# Nanobody mutations against a Clostridium DUF5050 domain-containing protein

Target, a DUF5050 domain-containing protein from Clostridium: MKVDGTQKQKLSNFSVNSFVPYSGQILAFNSSDNNNLYSIDLKDLSTKRLEVMNGEDMKIFNGTIYFINVTNNRHLSKMTVDLATPKVSFNDFSDYEVNE

Starting nanobody (the binder, numbered sequentially rather than by an antibody scheme): EVQLQASGGGFVQPGGSLRLSCAASGYTYSFYYMGWFRQAPGKEREFVSAIDLKGGDDTYYADSVKGRFTISRDNSKNTVYLQMNSLRAEDTATYYCAPILLRISGNAPELVVYWGQGTQVTVSS

Co-folded model of the target and the binder:
């Protein structure tokens, strides 16, 4: 099978530990910047640091963004991201640690 | 190298349905998501839908298509589908399938996408 017009494109100039698609953008924990939360706009590939935090293992389930909050003893956390403001809010679910 | 084959586009009346297919070959173990994007004339490329290839097949949709489009994949996980129902004129676009992955480049993983050839969807009365 030949490659017909397939084109590779780098979405970021930084490394990521995890990412999810979200509302026409990519949300990513930027491992080149202390795992702070970034967005990558898929229209023009512009990037923006959305929040100072230390997260990993980001996932979306049923519309809710979950992650491991490394700063807070690796608690499972959820967050809300408003890209227009922008504003990020997050809550840890419990005092339990998540090993991973 | 990654090779992509998107198909299933065509002409349809408003309210109609189409099913797009994307077959990927090459190195599929590195894909985290398979995405569908679209670009209408005079507009920027926009996200449509994605399916998580590394986990439990979680799906994601742009707000403009929620409830009308469904992304899925076959049991072999080599083909991803986009079922498009209740099509509207504003859905007219070239549709691209695009795997998203982390690639090791030098000392660190970087986020990349591969763009295949698009398939045209035209919704017109």
């Amino acid at each position: 099978m030949k490659v017909d017009g397939t084109q590779k494109q780098k979405l970021s100039n930084f490394s990521v530990n995890s990412f999810v698609p979200y509302s026409g953008q990519i949300l990513a924990f930027n491992s080149s910047d202390n795992n702070n939360l970034y967005s990558i706009d898929l229209k023009d590939l512009s990037t923006k640091r959305l929040e100072v935090m230390n997260g990993e293992d980001m996932k979306i389930f049923n519309g809710t963004i979950y992650f491991i909050n490394v700063t807070n003893n690796r608690h499972l956390s959820k967050m809300t991201v408003d890209l227009a403001t922008p504003k990020v809010s997050f809550n840890d679910f419990s005092d339990y640690e998540v090993n991973e | 190298e990654v090779q992509l084959q998107a198909s299933g586009g065509g002409f349809v009346q408003p309210g109609g349905s189409l099913r797009l297919s994307c077959a990927a070959s090459g190195y599929t173990y590195s894909f985290y998501y398979m995405g569908w994007f679209r670009q209408a004339p005079g507009k920027e490329r926009e996200f449509v839908s994605a399916i998580d290839l590394k986990g439990g097949d979680d799906t994601y949709y742009a707000d403009s298509v929620k409830g009308r489009f469904t992304i899925s994949r076959d049991n072999s996980k080599n083909t991803v589908y986009l079922q498009m129902n209740s099509l509207r004129a504003e859905d007219t676009a070239t549709y691209y399938c695009a795997p998203i992955l982390l690639r090791i480049s030098g000392n660190a993983p970087e986020l990349v996408v591969y763009w295949g050839q698009g398939t045209q969807v035209t919704v017109s009365s």

All structures and effects on binding described here were computed, and none was tested experimentally.

## 1. Binder positions 100, 103 and 113

The model suggested that p.Ile100Gly, p.Arg103Val and p.Val113Lys, all in CDR3, left affinity lower than in the parent (the best design so far, here the starting nanobody). The mutant could not be placed reliably on the target. Ile100 had rested on target Phe19 and Ile26, and Val113 on target Gln9 and Leu11. Losing those hydrophobic side chains may have outweighed any relief from moving the charge of Arg103 away from target Lys8. The parent was kept.

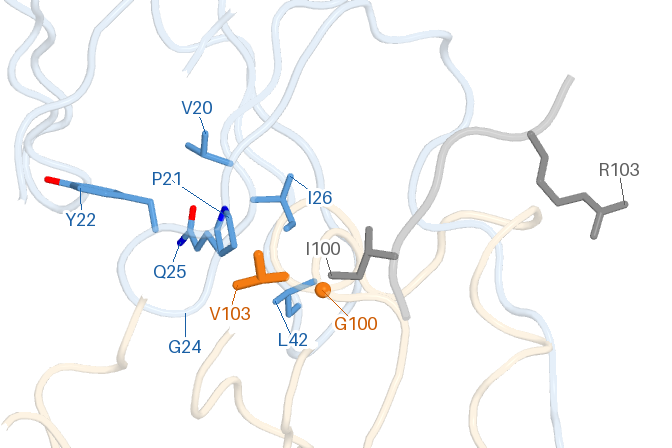
p.Arg103Val and p.Ile100Gly, laid onto the parent's pose near target Pro21, Ile26 and Leu42, with old side chains gray, new ones orange and target residues blue. In every panel, a dashed line is a polar contact in that particular model; some don't hold up in repeat predictions, and the text doesn't count them.

## 2. Binder position 102

Due to p.Leu102Asn in CDR3, the predicted interaction was reinforced, and this mutant became the parent. Leu102 had lain against target Val16 and Phe19, whereas the polar asparagine found no lasting partner. Elsewhere, binder Ile100 reached target Leu42, and binder Tyr60 left target Ile60. These contacts did not readily explain the gain.

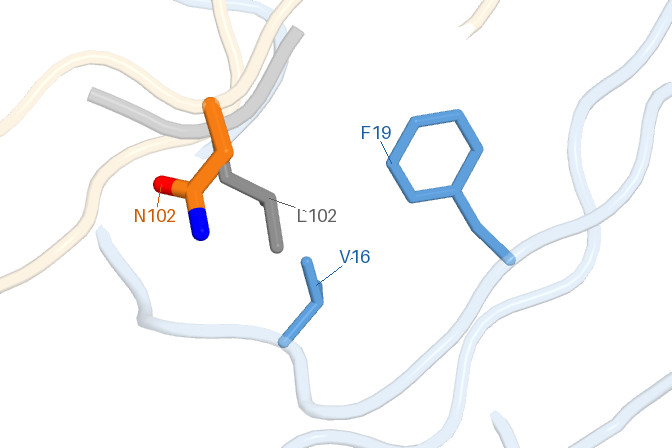
p.Leu102Asn with target Val16 and Phe19.

## 3. Binder positions 50, 100, 103 and 113

On this prediction, p.Ala50Met, p.Ile100Met, p.Arg103Glu and p.Val113Leu made binding stronger, and all four were carried forward. Glu103 replaced a like-charge encounter with a salt bridge to target Lys8. Met50 in CDR2 reached target Phe19 and Pro21, which alanine had not steadily touched. Met100 traded target Leu11, Ile26 and Leu42 for Phe19, and Leu113 preserved the backbone hydrogen bond to target Gln9.

Binder Asp58 also gained a salt bridge to target Lys59, and binder Asn102 a hydrogen bond to the backbone of target Val16. The charge reversal offered an appealing explanation, but no mutation was isolated.

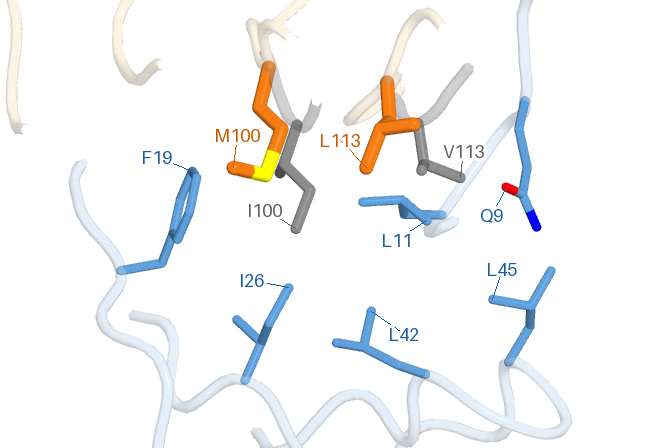
p.Val113Leu and p.Ile100Met with target Gln9, Leu11, Phe19 and Ile26.

## 4. Binder position 110

Following p.Glu110Tyr in CDR3, the modeled complex showed impaired binding, so the parent stayed. Glu110 had lain alongside target Lys10; the tyrosine kept that contact and spread over target Asn13, Phe14 and Ser15. The extra surface apparently did not repay the loss of a negative charge near a lysine. The salt bridge from binder Asp58 to target Lys59 also disappeared.

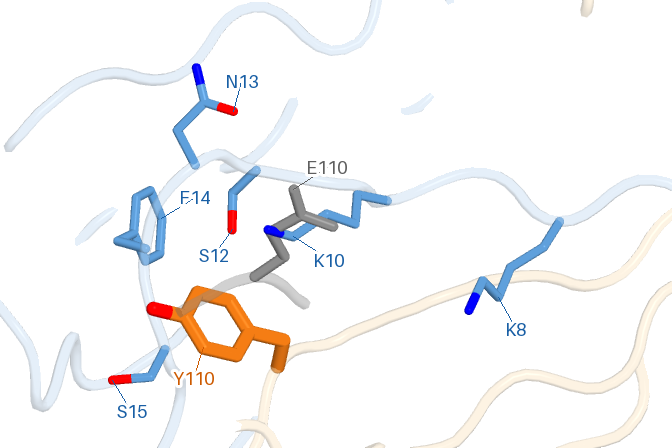
p.Glu110Tyr with target Lys10, Asn13, Phe14 and Ser15.

## 5. Binder positions 100, 103 and 113

The model suggested that p.Met100Leu, p.Glu103Arg and p.Leu113Val lowered affinity, and they were dropped. Arg103 again put a positive charge beside target Lys8, where a salt bridge had been. Leu100 gave up target Phe19 and only grazed Leu11 and Ile26, while Val113 held on to target Gln9 and Leu11. Repulsion and poorer packing were both plausible causes.

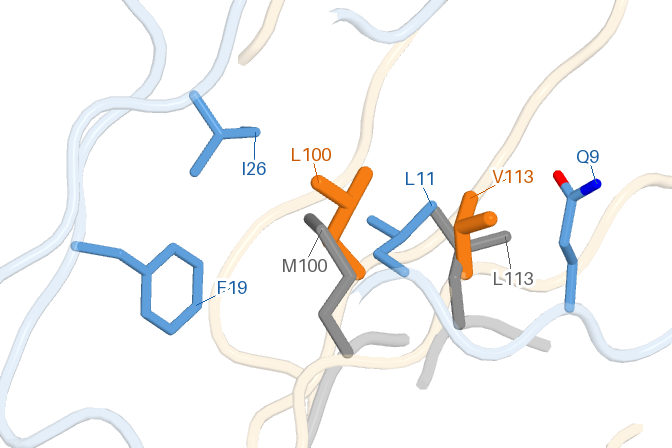
p.Leu113Val and p.Met100Leu with target Gln9, Leu11, Phe19 and Ile26.

## 6. Binder positions 33 and 103

With p.Tyr33Ile and p.Glu103Tyr, the computed interaction was undermined, and the parent was retained. Ile33 in CDR1 still touched target Phe19 but, lacking a hydroxyl, could not reproduce the tyrosine's hydrogen bond to that residue's backbone. Tyr103 merely brushed target Lys8, with no charge to form a salt bridge. Either loss could have mattered, as could a missing backbone bond between binder Leu111 and target Ser12.

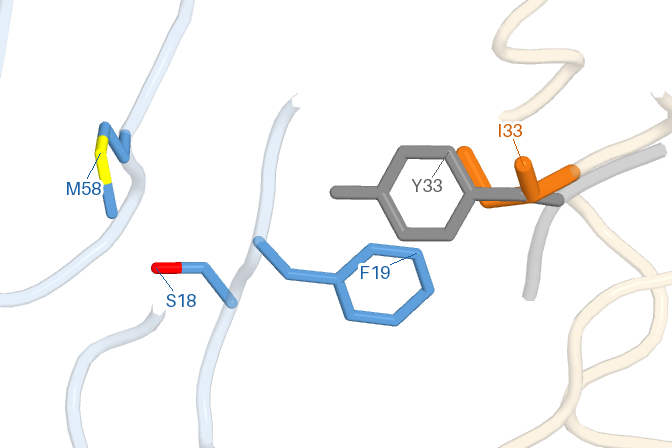
p.Tyr33Ile with target Ser18, Phe19 and Met58.

## 7. Binder positions 33 and 113

On this prediction, p.Tyr33Ala and p.Leu113His made binding weaker, and neither was kept. No dependable binding arrangement emerged. Alanine removed the ring and hydroxyl that had engaged target Phe19, while histidine put a polar ring where leucine had met target Leu11. Their separate costs could not be told apart.

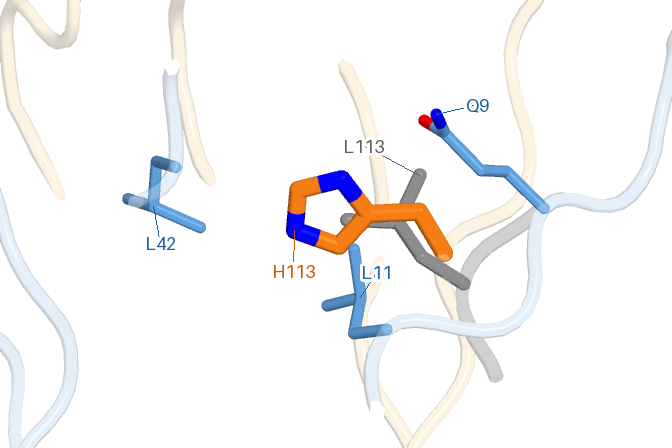
p.Leu113His with target Gln9, Leu11 and Leu42.

## 8. Binder positions 58 and 102

Following p.Asp58Tyr and p.Asn102His, the complex showed poorer predicted binding, and the parent stood. Tyr58 in CDR2 exchanged the salt bridge with target Lys59 for contact with target Phe61. His102 preserved the hydrogen bond to the backbone of target Val16 and touched Asn17 and Phe19 instead of Ser15. The lost charge pair was one possible cause; binder Leu111 also lost its backbone bond to target Ser12.

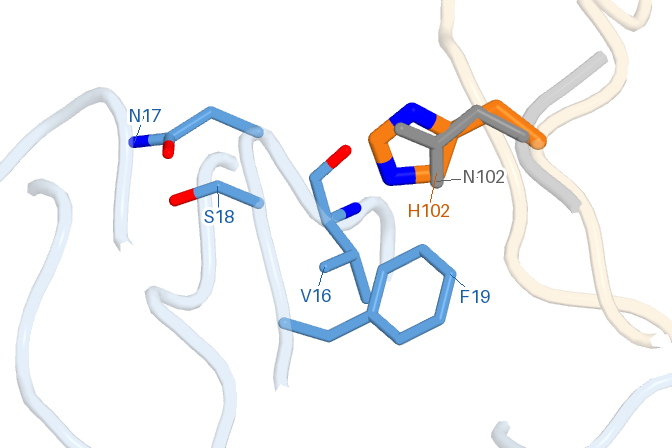
p.Asn102His with target Val16, Asn17 and Phe19, the parent laid onto the mutant's pose.

## 9. Binder position 111

The model suggested that p.Leu111Ile in CDR3 left affinity lower than before, so leucine stayed. It had nestled among target Leu11, Val16 and Phe19 while its backbone bonded to Leu11, Ser12 and Phe14. Isoleucine kept only the Val16 contact and the Leu11 backbone bond. Because it branches closer to the main chain, it probably fitted this hydrophobic site less well. A new salt bridge from binder Glu110 to target Lys10 did not compensate.

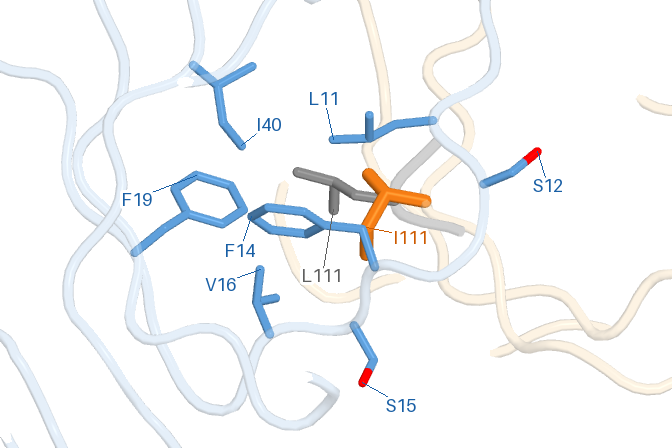
p.Leu111Ile with target Leu11, Ser12, Phe14, Val16 and Phe19.

## 10. Binder positions 33, 102, 109 and 113

With p.Tyr33Leu, p.Asn102Tyr, p.Pro109Leu and p.Leu113Tyr, the predicted strength of the interaction was essentially undisturbed, and the parent was not replaced. The nanobody nevertheless bound in a different pose. Leu33 lost hold of target Phe19, while Tyr102 covered target Leu11, Phe19, Pro21, Ile26 and Leu42. Leu109 left target Phe14 and Ser15 to form backbone bonds with Leu11 and Ser12, much as binder Leu111 had done. The backbone bond at binder position 113 moved from target Gln9 to Gln7. CDR3 seemed to have shifted register, serving the same hydrophobic patch with different residues.

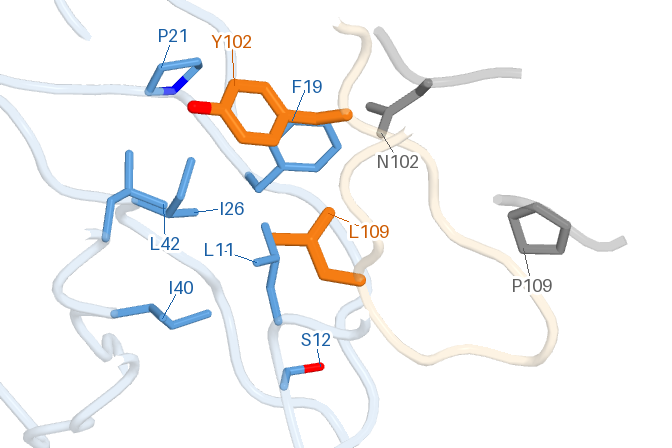
p.Pro109Leu and p.Asn102Tyr with target Leu11, Ser12, Phe19 and Ile26, the parent laid onto the mutant's pose.

## 11. Binder positions 110 and 112

On this prediction, p.Glu110Leu and p.Val112Pro made binding much weaker, and both were discarded. The mutant had no convincing placement. In the parent, Glu110 and Val112 had touched target Lys10 and Lys8, respectively. Leucine removed a negative charge, and proline, which restricts the backbone and lacks an amide hydrogen, may have distorted the stretch of CDR3 paired with the target's strand.

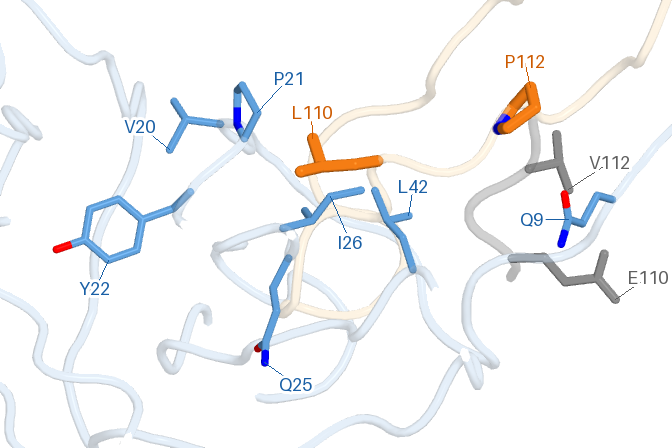
p.Glu110Leu and p.Val112Pro, laid onto the parent's pose, with target Gln9, Pro21, Ile26 and Leu42.

## 12. Binder positions 103 and 109

Following p.Glu103Asp and p.Pro109Ile, the modeled complex showed impaired binding, and the parent remained. The shorter Asp103 still formed a salt bridge with target Lys8. Ile109 stayed against target Ser15 but lost the backbone bond to target Phe14. Proline's rigidity may have helped shape the loop, although a cost from shortening the acid could not be excluded.

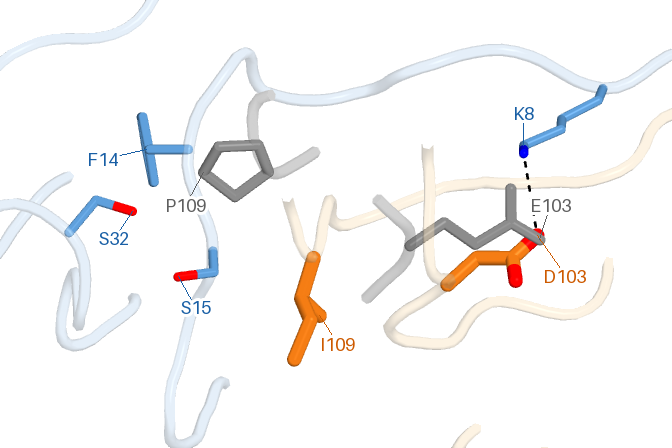
p.Pro109Ile and p.Glu103Asp with target Lys8, Phe14 and Ser15.

## 13. Binder positions 100, 102, 103 and 111

The model suggested that p.Met100Thr, p.Asn102Thr, p.Glu103Lys and p.Leu111Ser left affinity far lower, and none was retained. The complex could not be modeled with confidence. Small polar residues replaced Met100 and Leu111, which had both covered target Phe19, and lysine replaced the acid paired with target Lys8. Thr102 also removed the amide side chain near target Val16. Hydrophobic fit and charge matching probably suffered together.

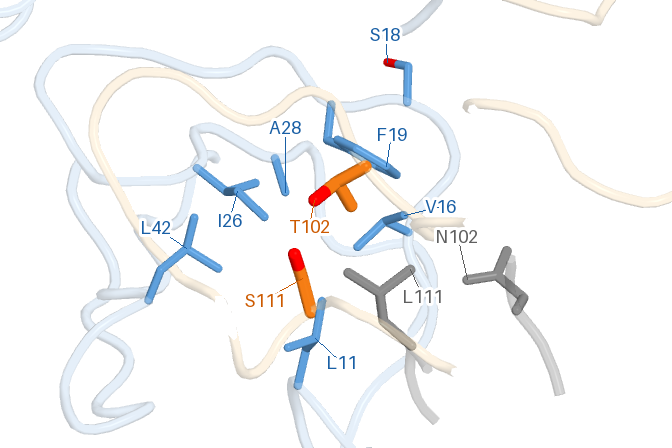
p.Leu111Ser and p.Asn102Thr, laid onto the parent's pose near target Leu11, Val16 and Phe19.

## 14. Binder position 113

After p.Leu113Gln, the computed interaction was largely undisturbed, and the parent kept its place. Glutamine lost the contact with target Leu11 but maintained the backbone bond to target Gln9. Elsewhere, binder Glu110 gained a salt bridge to target Lys10, while binder Asn102 lost its bond to target Val16. Position 113 appeared to contribute more through its backbone than through a hydrophobic side chain.

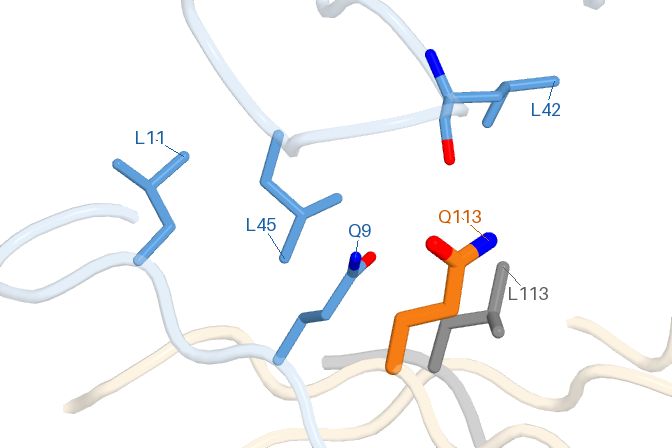
p.Leu113Gln with target Gln9, Leu11, Leu42 and Leu45.

## 15. Binder positions 32, 52, 109 and 111

On this prediction, p.Tyr32Glu, p.Asp52Tyr, p.Pro109Val and p.Leu111Arg made binding far weaker, so the parent was kept. No trustworthy pose was found. Tyr32 in CDR1 had had no regular partner, but Asp52 in CDR2 had formed a salt bridge with target Lys59, and Pro109 a backbone bond with target Phe14. Arginine was probably ill suited to Leu111's hydrophobic site among target Leu11, Val16 and Phe19, though it was not tested alone.

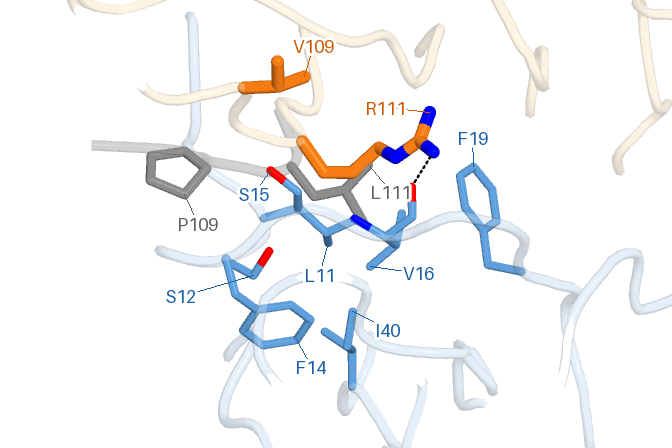
p.Leu111Arg and p.Pro109Val with target Leu11, Phe14, Val16 and Phe19.

## 16. Binder positions 50, 102 and 105

Following p.Met50Ala, p.Asn102Leu and p.Ser105Leu, the complex showed improved predicted binding, and this mutant became the parent. Leu105 in CDR3 reached target Lys10, where serine had made no lasting contact; a lysine's long hydrocarbon stem can support such packing. Leu102 traded the hydrogen bond to target Val16 for hydrophobic contact with Val16 and Phe19. Ala50 touched target Pro21 but no longer Phe19, and binder Tyr33 regained target Val20 and Pro21, perhaps because it had more room.

Positions 50 and 102 had thus returned to their starting residues. Since asparagine had earlier outperformed Leu102, either the preference depended on its surroundings or the accompanying mutations supplied the gain.

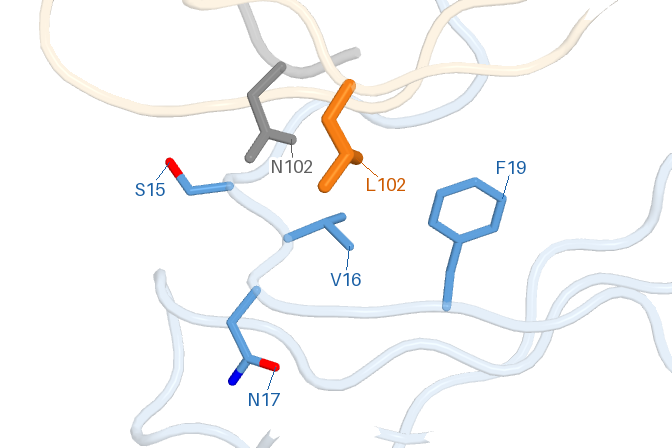
p.Asn102Leu with target Ser15, Val16, Asn17 and Phe19.

## 17. Binder positions 32 and 58

The model suggested that p.Tyr32Thr and p.Asp58Glu left affinity higher than before, and both were carried forward. In this parent, Asp58 had only skimmed target Ile60, Phe61 and Asn62. Glutamate, longer by one methylene, settled against Ile60 and Phe61 and hydrogen-bonded to the backbone of target Asn62 and Gly63. Thr32 touched target Phe19, as tyrosine had. The added reach at position 58 was the likelier explanation, but the two mutations were not separated.

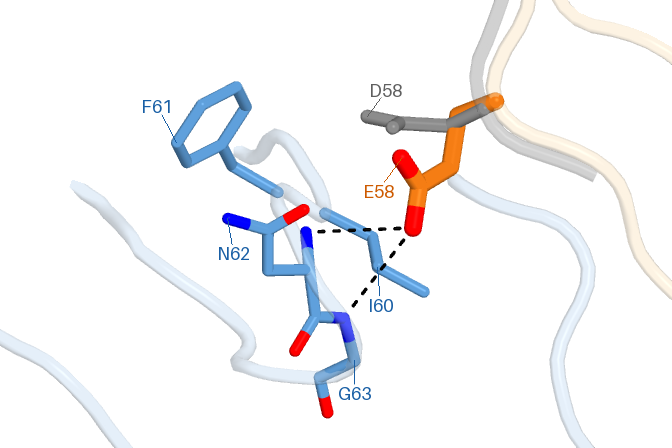
p.Asp58Glu with target Ile60, Phe61, Asn62 and Gly63.

## 18. Binder positions 101 and 108

Due to p.Leu101Ser and p.Ala108Asp in CDR3, the predicted interaction was undermined, and the parent stayed. Like leucine, Ser101 was only marginally in contact with target Phe19, while Asp108 sat more firmly against target Ser15 than alanine had. Binder Glu110, however, lost target Phe14, and binder Leu111 lost a hydrogen bond to target Ser12. The cost may therefore have been indirect, through the shape of the loop.

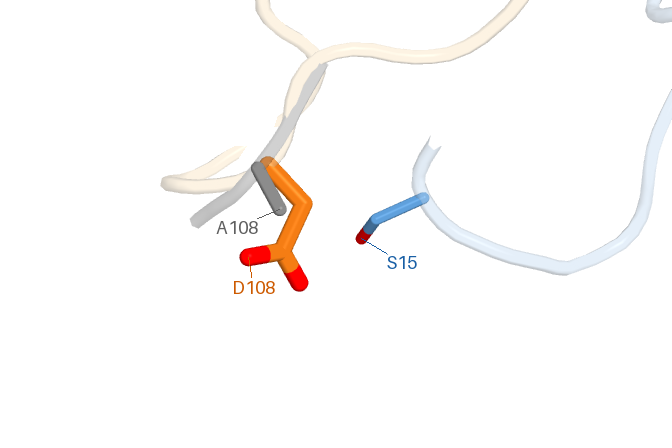
p.Ala108Asp with target Ser15.

## 19. Binder positions 50, 109 and 114

On this prediction, p.Ala50Tyr, p.Pro109Glu and p.Tyr114Gly made binding weaker, and they were not adopted. Despite its size, Tyr50 grazed target Pro21 just as alanine had, and Glu109 preserved the backbone bond to target Val16. The clearest loss was at the end of CDR3, where Tyr114 had lain across target Thr6 and Lys8 and glycine scarcely met the target. Replacing proline and introducing glycine may also have loosened the loop.

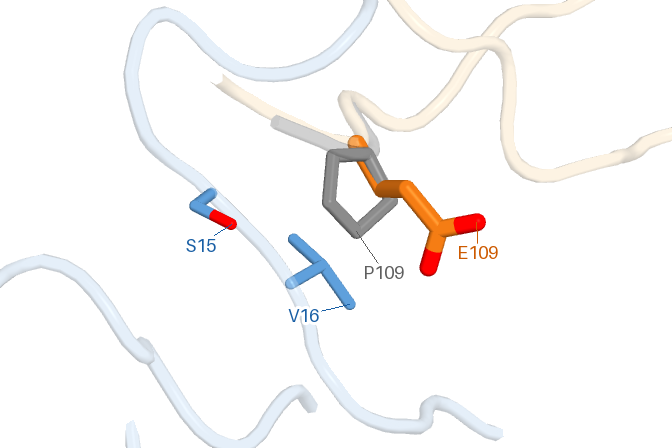
p.Pro109Glu with target Ser15 and Val16.

## The best design and what the target favored

Mutant 17 was the best overall, with a confidently modeled interface and far better predicted binding than the starting nanobody. It carried p.Tyr32Thr, p.Asp58Glu, p.Ile100Met, p.Arg103Glu, p.Ser105Leu and p.Val113Leu.

Its sequence: EVQLQASGGGFVQPGGSLRLSCAASGYTYSFTYMGWFRQAPGKEREFVSAIDLKGGDETYYADSVKGRFTISRDNSKNTVYLQMNSLRAEDTATYYCAPMLLEILGNAPELVLYWGQGTQVTVSS

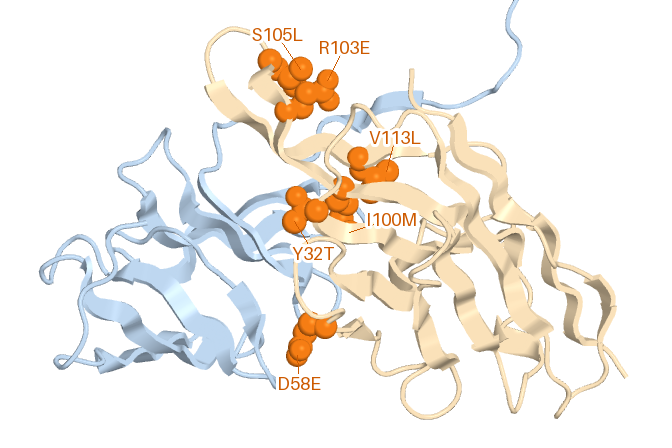
The whole final complex, with the target pale blue, the binder pale orange and side chains that differ from the start shown as orange spheres.

The predictions favored a CDR3 whose backbone ran along the target, with binder residues 115, 113, 111 and 109 bonding to target Gln7, Gln9, Leu11 and Ser12, and Val16, respectively. Binder Leu111 was sensitive even to replacement by isoleucine, whereas position 113 tolerated glutamine.

They also favored hydrophobic cover for the patch around target Phe19, supplied by binder Tyr33, Met100, Leu102 and Leu111, although asparagine also served at 102. Binder framework residues Phe37, Phe47 and Tyr60 extended this cover to target Leu42, Pro21 and Ile60. Binder Tyr114 lay over target Thr6 and Lys8, and Leu105 against target Lys10.

Around that patch, the favored design placed acids opposite the target's lysines: binder Glu103 at Lys8, Glu110 at Lys10 and Asp52 at Lys59. Binder Glu58 reached the backbone of the target loop at Asn62 and Gly63.

The predictions disfavored mutants with a positive charge at binder position 103, no acid at 110, a polar or beta-branched residue at 111, proline at 112, or glycine at 100 or 114. Apart from tyrosine at 110 and isoleucine at 111, these warnings came from combined mutations and remained inferences.